# A nanobody interface on a Robinsoniella DNA ligase

A loop proline, offering both a nonpolar ring and a backbone carbonyl, marked the centre of the nanobody site on the ATP-dependent DNA ligase of Robinsoniella. Every structure and effect on binding described here came from computation, not from experiment.

Target sequence: MANEEYIVTGYIYKVRNIYSLVLGRYRNGRLLYKGHITLGVSAGVIKTLVPTGRNPFSILPKGNENAIWVAHQVCTVEYIPNTKGAMRQPVFKGMRLDVYPEEVEE

Starting nanobody: QVQLQESGGGLVQAGGSLRLSCAASGNTSIIDYTGWYRQAPGKEREFVAGIIGVRTAYADSVKGRFTISRDNAKNTVYLQMNSLKPEDTAVYYCAALSIDLGKWYWGQGTQVTVSS

The two are predicted to dock like this:
Amino acid sequence: MANEEYIVTGYIYKVRNIYSLVLGRYRNGRLLYKGHITLGVSAGVIKTLVPTGRNPFSILPKGNENAIWVAHQVCTVEYIPNTKGAMRQPVFKGMRLDVYPEEVEE
Amino acid sequence: QVQLQESGGGLVQAGGSLRLSCAASGNTSIIDYTGWYRQAPGKEREFVAGIIGVRTAYADSVKGRFTISRDNAKNTVYLQMNSLKPEDTAVYYCAALSIDLGKWYWGQGTQVTVSS
């Protein structure tokens, strides 16, 4: 299992009590889209986020047309790494208020 | 089931101050987030300031000049706008979000005009 930091850039409302966080990471000063995470995300987590309405990605990533963009925060994700570096079975493990979003790099 | 009414807009000279109010009525217990957004003619609506719980956030263009606050007894959120500039001229909208319902509620807007 790996535990890594990701930037929370927004969320997507699915249905009552089901939310996905929209993840990002920096590489050389560019914010890269890193997919969604749903498992472990509660309404209580969403209620800590401030909607700003500004898409932070240079191109709107496919599947995020309904995202609510938020003031960036950092979270921890637990997952099974594959050989291509993608996350398998990611689980949200909590917010990291002690980590600045600009510090979160590939 | 939530109604929002903005007030406090008007005409003010540059360097002046205004205080906007957003009064909520109806089923206000479902509101998690309240924020202020503004729209100038021919421009997209943009975030100004927001409050959720004890957390606040501001657009870079208003930091240090605007302050958002909440009076829970009155179900009212305020935007104190100091050191106003002509580029602050816009219609200011109050918005509330119910996170549990995934639903936004919007006020009608109040005009703020800053003359030089």
């Amino acid at each position: 299992m790996a535990n890594e930091e990701y930037i929370v850039t927004g969320y997507i409302y699915k249905v009552r009590n089901i939310y996905s966080l929209v993840l990002g990471r920096y590489r050389n000063g560019r914010l890269l889209y890193k997919g969604h995470i749903t498992l472990g995300v509660s309404a209580g987590v969403i209620k800590t986020l401030v909607p700003t309405g500004r898409n932070p990605f240079s191109i709107l990533p496919k599947g995020n047309e309904n995202a609510i963009w938020v003031a960036h925060q950092v979270c921890t994700v637990e997952y099974i790494p594959n050989t291509k570096g993608a996350m398998r079975q990611p689980v949200f493990k909590g917010m990291r208020l002690d980590v600045y979003p600009e510090e979160v790099e590939e | 089931q939530v109604q929002l009414q903005e007030s406090g807009g008007g005409l003010v000279q540059a360097g002046g101050s205004l205080r906007l109010s957003c009064a909520a009525s109806g089923n206000t217990s479902i509101i998690d987030y309240t924020g202020w957004y503004r729209q100038a003619p021919g421009k997209e609506r943009e975030f100004v300031a927001g409050i959720i719980g004890v957390r606040t956030a501001y657009a870079d263009s208003v930091k240090g000049r605007f302050t958002i606050s909440r009076d829970n007894a009155k179900n009212t959120v305020y935007l104190q706008m100091n050191s106003l500039k002509p580029e602050d001229t816009a219609v200011y909208y109050c918005a509330a979000l119910s996170i549990d319902l995934g639903k936004w509620y919007w006020g009608q807007g109040t005009q703020v005009t800053v003359s030089s």

In the starting model, binder Tyr33 and Tyr37 hydrogen-bonded to the backbone of this proline, target Pro51, while binder Asp32 and Asp100 formed salt bridges with target Lys47. Residues are numbered sequentially along each chain. All swaps were in the binder, and each mutant was compared with the baseline, the best design up to that point.

## The CDRs around target Lys47 and Pro51

There was reason to expect that Asp32Tyr/Arg55Gly made binding much weaker. Asp32 in CDR1 had paired with target Lys47, and Arg55 in CDR2 had lain against target Thr48 and hydrogen-bonded to its backbone. The mutant lacked both charged side chains and could not be placed reliably on the target.

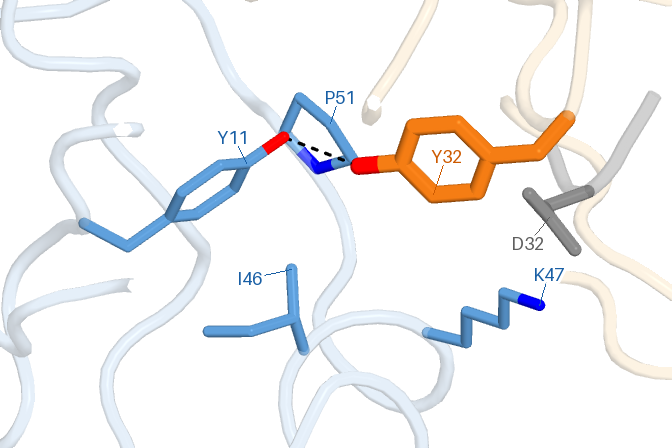
Asp32Tyr near target Ile46, Lys47 and Pro51, with the old side chain gray, the new one orange and target residues blue. Here and below, any dashes link polar atoms that lie close in one sampled model; the discussion ignores those that don't recur across predictions.

With Leu97Tyr/Asp100Leu, both in CDR3, predicted binding suffered greatly. Leu97 had grazed target Tyr11 and Pro51, whereas Tyr97 met target Ala71 in a different binding orientation. Leu100 only brushed target Arg54, and losing the salt bridge to target Lys47 may have helped displace the nanobody.

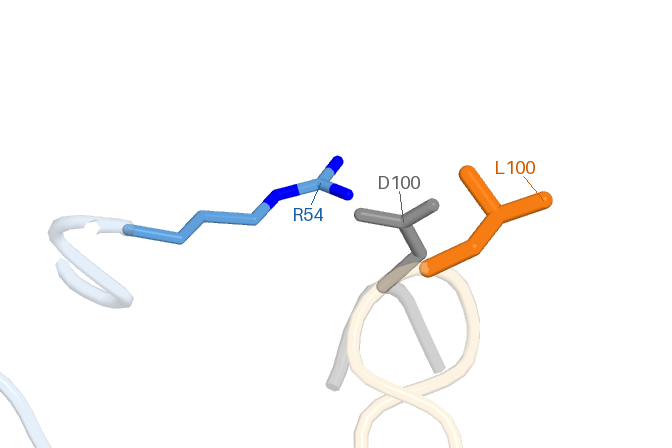
Asp100Leu near target Arg54, with the old binder laid onto the new pose.

Tyr33Val/Ile99His made modelled binding far weaker. Tyr33 in CDR1 had held target Pro51, while Ile99 in CDR3 had nestled against target Tyr19, Ile46 and Lys47. No dependable complex emerged, but valine lacks tyrosine's reach and hydroxyl, and polar histidine may have suited that largely nonpolar niche poorly.

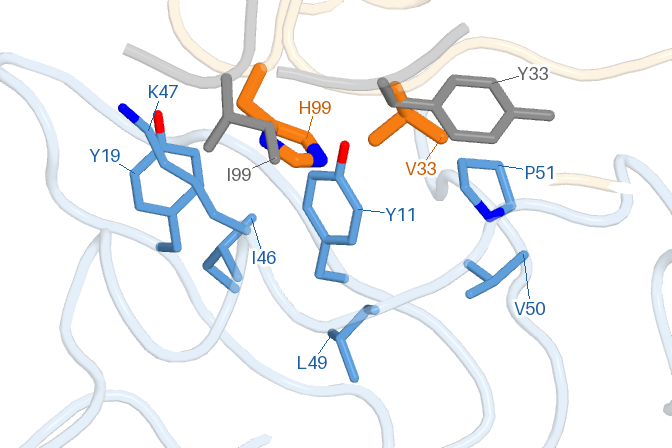
Tyr33Val/Ile99His with target Tyr19, Ile46, Lys47 and Pro51.

For Asp32Trp/Tyr33Ser, binding was expected to fall far below the baseline. The swaps removed a charge partner of target Lys47 and the ring that had covered target Pro51. The mutant's placement was uncertain, leaving it unclear whether tryptophan offered anything in return.

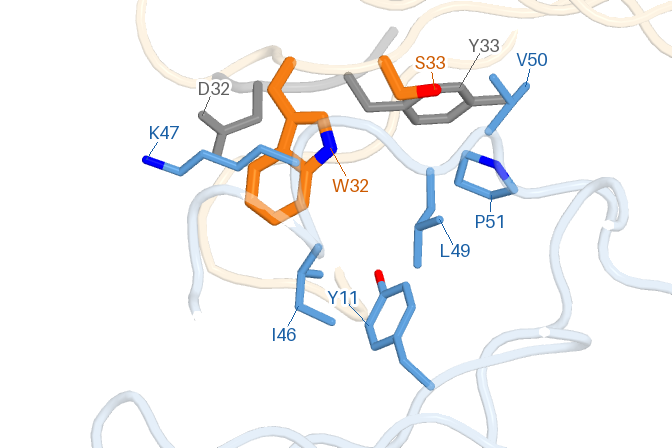
Asp32Trp/Tyr33Ser with target Lys47, Val50 and Pro51.

## The CDR3 edge and the proline loop

The predicted effect of Leu101Glu/Gly102Asn on affinity was beneficial. Leu101 had skimmed target Tyr13 and Arg16, and Glu101 kept no stable contact. Asn102 rested against target Tyr13, which glycine had scarcely reached. Either this packing or the replacement of an exposed hydrophobic residue could have helped. Both swaps entered the baseline.

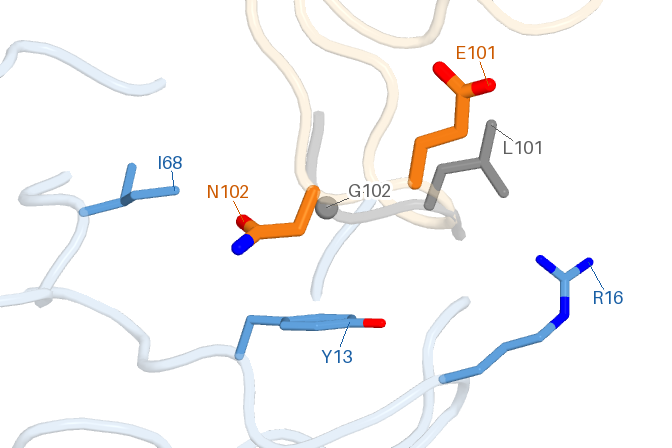
Leu101Glu/Gly102Asn with target Tyr13, Arg16 and Ile68.

There were grounds to expect much weaker binding from Tyr33Phe/Leu97Ile. Phenylalanine preserved the packing against target Val50 and Pro51, and Ile97 engaged Pro51 more closely than leucine had. However, the hydrogen bond to the Pro51 backbone vanished with the hydroxyl. That was a plausible cause, although β-branching at binder position 97 may also have been costly.

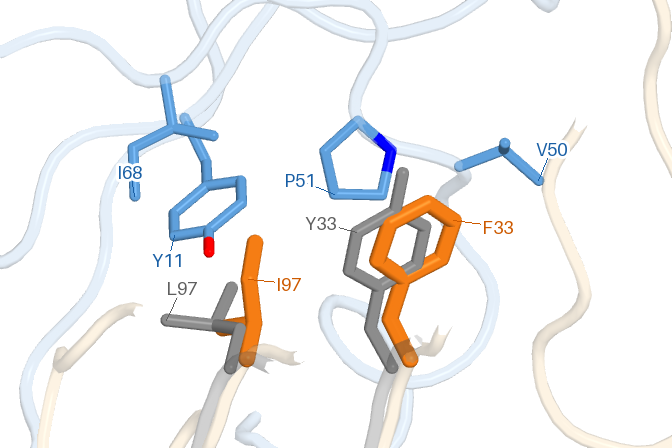
Tyr33Phe/Leu97Ile with target Tyr11, Val50, Pro51 and Ile68.

As for Asn102Gly/Lys103Glu, computed binding was essentially unaffected. Restoring glycine loosened the contact with target Tyr13, and binder position 103 had no lasting partner with either charge. Elsewhere, binder Glu101 gained a salt bridge to target Arg16 and binder Trp104 settled against target Ile68, perhaps compensating. The baseline kept Asn102 and Lys103.

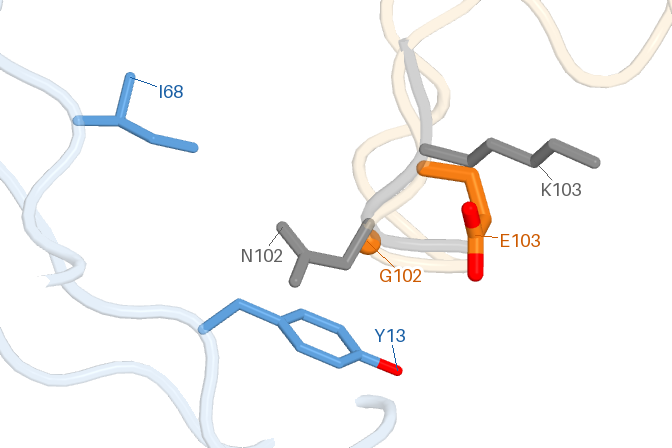
Asn102Gly/Lys103Glu with target Tyr13 and Ile68.

## The central face over target Val50 and Pro51

Ile52Phe/Leu97Met made predicted binding much weaker. Ile52 in CDR2 had fitted against target Lys47 and Val50, while Leu97 had lightly touched target Tyr11, Pro51 and Ile68. A phenyl ring may have been too bulky, but there was no trustworthy structure to confirm this.

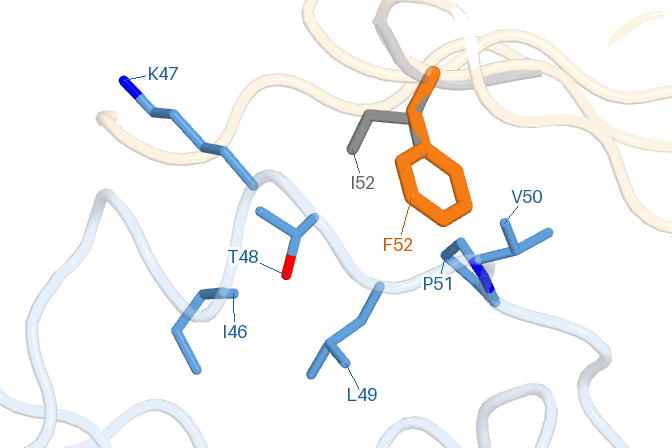
Ile52Phe near target Lys47, Thr48 and Val50, with the mutant laid onto the baseline pose.

Once Gly50Leu/Leu97Lys was introduced, binding was expected to decrease sharply. Binder Gly50 in CDR2 had just reached target Val50, so leucine may have crowded that spot. Lysine brought a charge to a position facing the mostly nonpolar target Tyr11, Pro51 and Ile68. The mutant found no well-defined orientation.

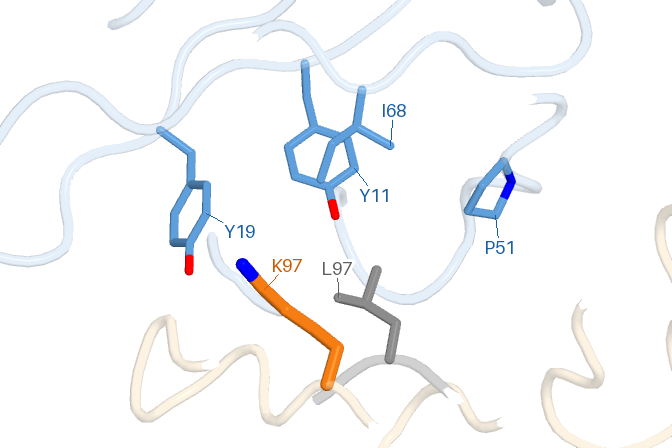
Leu97Lys with target Tyr11, Tyr19, Pro51 and Ile68.

The computed effect of Tyr33Leu/Leu97Phe on affinity was strongly detrimental. Leucine could not reproduce the tyrosine's hydrogen bond to target Pro51, and phenylalanine added bulk beside the same proline. The new contacts could not be established.

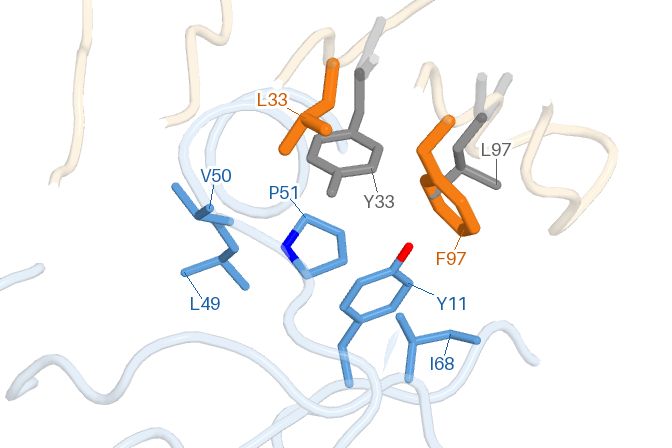
Tyr33Leu/Leu97Phe with target Tyr11, Val50, Pro51 and Ile68.

There was reason to expect far weaker binding from Tyr33Ile/Ile52Leu. Both original residues had leaned on target Val50, with Tyr33 also bonded to target Pro51. No reliable arrangement was found, suggesting that hydrophobic character alone was insufficient at this pair of positions.

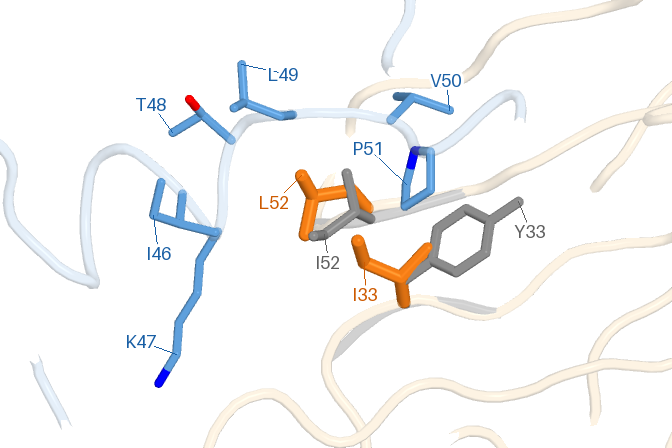
Tyr33Ile/Ile52Leu near target Lys47, Val50 and Pro51, with the mutant laid onto the baseline pose.

With Tyr33Leu/Asp100Gly, modelled binding suffered severely. The mutant lacked both the hydroxyl directed at target Pro51 and the CDR3 carboxylate paired with target Lys47. Losing polar anchors on separate loops may explain why it had no convincing placement.

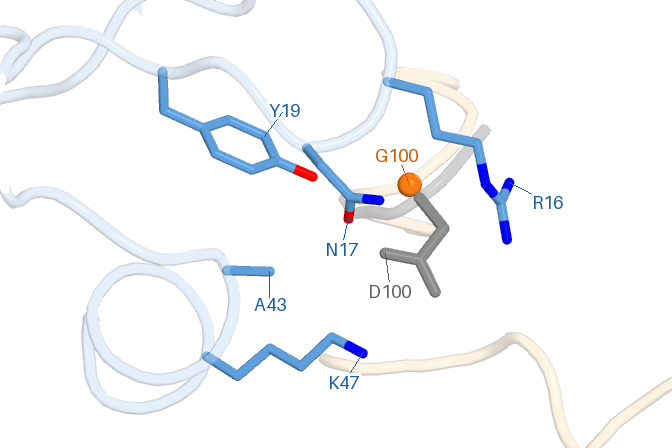
Asp100Gly near target Arg16, Tyr19 and Lys47, with the mutant laid onto the baseline pose.

Tyr33Trp/Leu97Gly made predicted binding weaker. Tryptophan still covered target Pro51 but lost the backbone hydrogen bond and the packing against target Val50, while Gly97 made no persistent contact. The contacts did not explain why this loss was milder than that of Tyr33Phe/Leu97Ile.

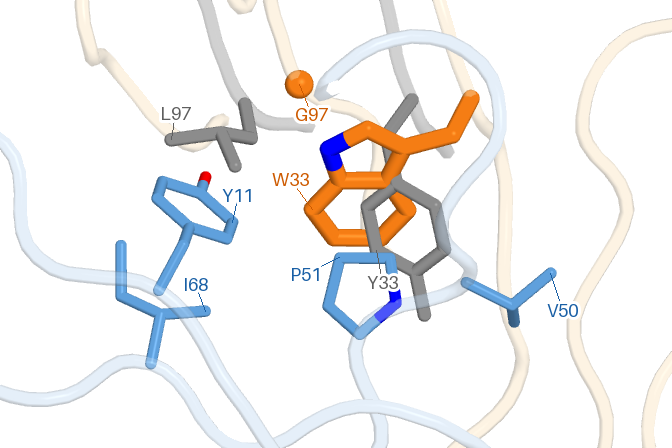
Tyr33Trp/Leu97Gly with target Tyr11, Val50, Pro51 and Ile68.

## The target helix from Ile46 to Thr48

For Asp32Pro/Arg55Tyr, binding was expected to stay about level with the baseline. Pro32 still lay against target Lys47, without a salt bridge. Tyr55 retained the packing against target Thr48 but gave up the hydrogen bonds to its backbone and to target Gln73. These polar contacts therefore seemed dispensable when packing remained. Neither swap was carried forward.

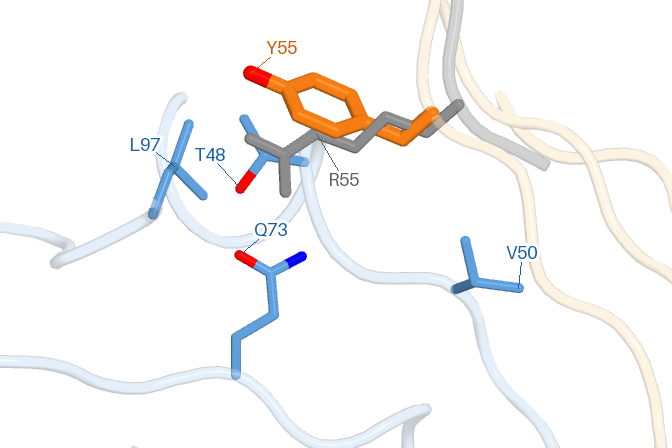
Arg55Tyr with target Thr48, Val50 and Gln73.

The predicted effect of Arg55Gly/Leu97Ile on affinity was highly detrimental. Glycine abandoned target Thr48 and Gln73, while Ile97 again pressed against target Pro51. The contrast with Tyr55 suggested a need for a substantial side chain there, but Leu97Ile had also featured in an earlier large loss.

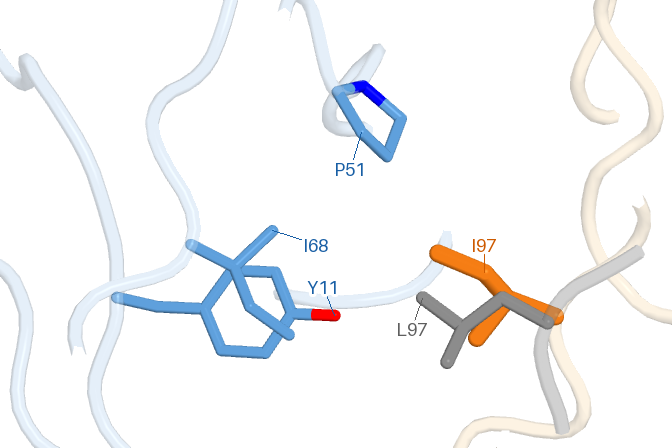
Leu97Ile with target Tyr11, Pro51 and Ile68.

There was reason to expect that Ile52Thr/Ile99Val made binding stronger. Binder position 52 shifted its packing from target Lys47 and Val50 to Thr48, which binder Val54 now also met, although binder Arg55 lost its hydrogen bond there. Val99 stayed against target Tyr19, Ile46 and Lys47 and regained a backbone hydrogen bond to Tyr19, seen at the start but absent from the baseline. The smaller side chains may have let the loops seat better. Both swaps joined the baseline.

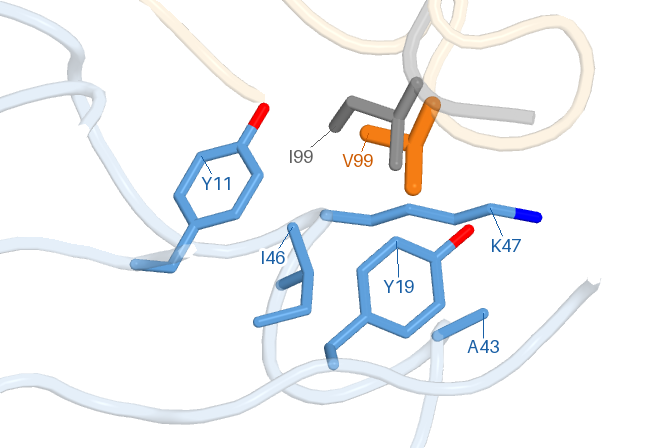
Ile99Val with target Tyr19, Ala43, Ile46 and Lys47.

With Val99Met/Asp100Tyr, computed binding suffered heavily. Methionine kept valine's packing partners but lost the backbone hydrogen bond to target Tyr19. Tyr100 exchanged the salt bridge with target Lys47 for packing and a hydrogen bond with target Arg16, apparently too little to offset those losses.

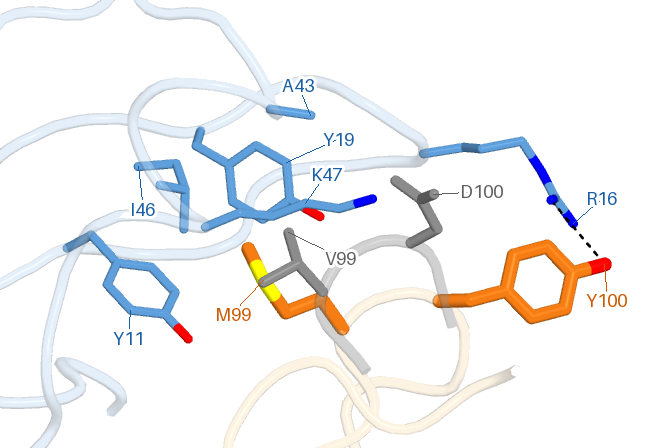
Val99Met/Asp100Tyr with target Arg16, Tyr19, Ile46 and Lys47.

## The whole interface

The best design carried Ile52Thr/Ile99Val/Leu101Glu/Gly102Asn and was predicted to bind far better than the starting nanobody, through a confidently modelled interface.

Final sequence: QVQLQESGGGLVQAGGSLRLSCAASGNTSIIDYTGWYRQAPGKEREFVAGITGVRTAYADSVKGRFTISRDNAKNTVYLQMNSLKPEDTAVYYCAALSVDENKWYWGQGTQVTVSS

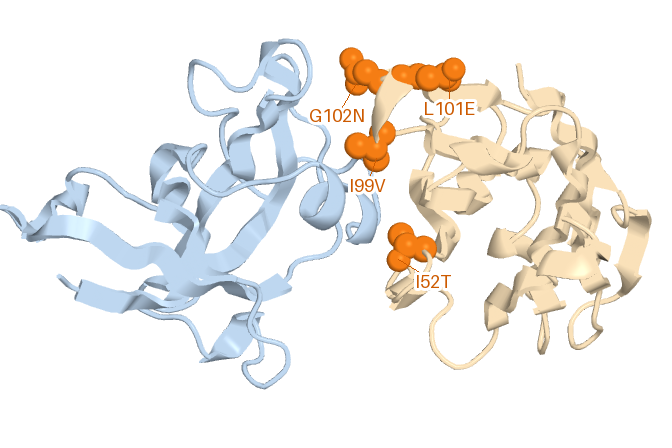
The final complex, with the target pale blue, the binder pale orange and side chains that differ from the start as orange spheres.

Because the swaps came in pairs, preferences at single positions remained inferences. The predictions favored binder Tyr33, with its ring against target Val50 and Pro51 and its hydroxyl bonded to the proline backbone. Binder Tyr37, Phe47, Ala57 and Trp104 surrounded the same loop but were never varied. In CDR3, they favored a compact hydrophobic residue such as Val99 against target Tyr19 and Ile46, and the acidic Asp100 opposite target Lys47. In CDR2, they favored small Thr52 beside target Thr48 and a residue at position 55 large enough to reach the target.

Binder positions 32 and 101 to 103 accepted some variation, with polar residues suiting the CDR3 edge. The changes to avoid, each seen only in mutants with weaker predicted binding, were replacing binder Tyr33, Leu97 or Asp100, adding bulk at binder positions 50 or 52, putting histidine or methionine at 99, and placing an aromatic residue at 32 or glycine at 55.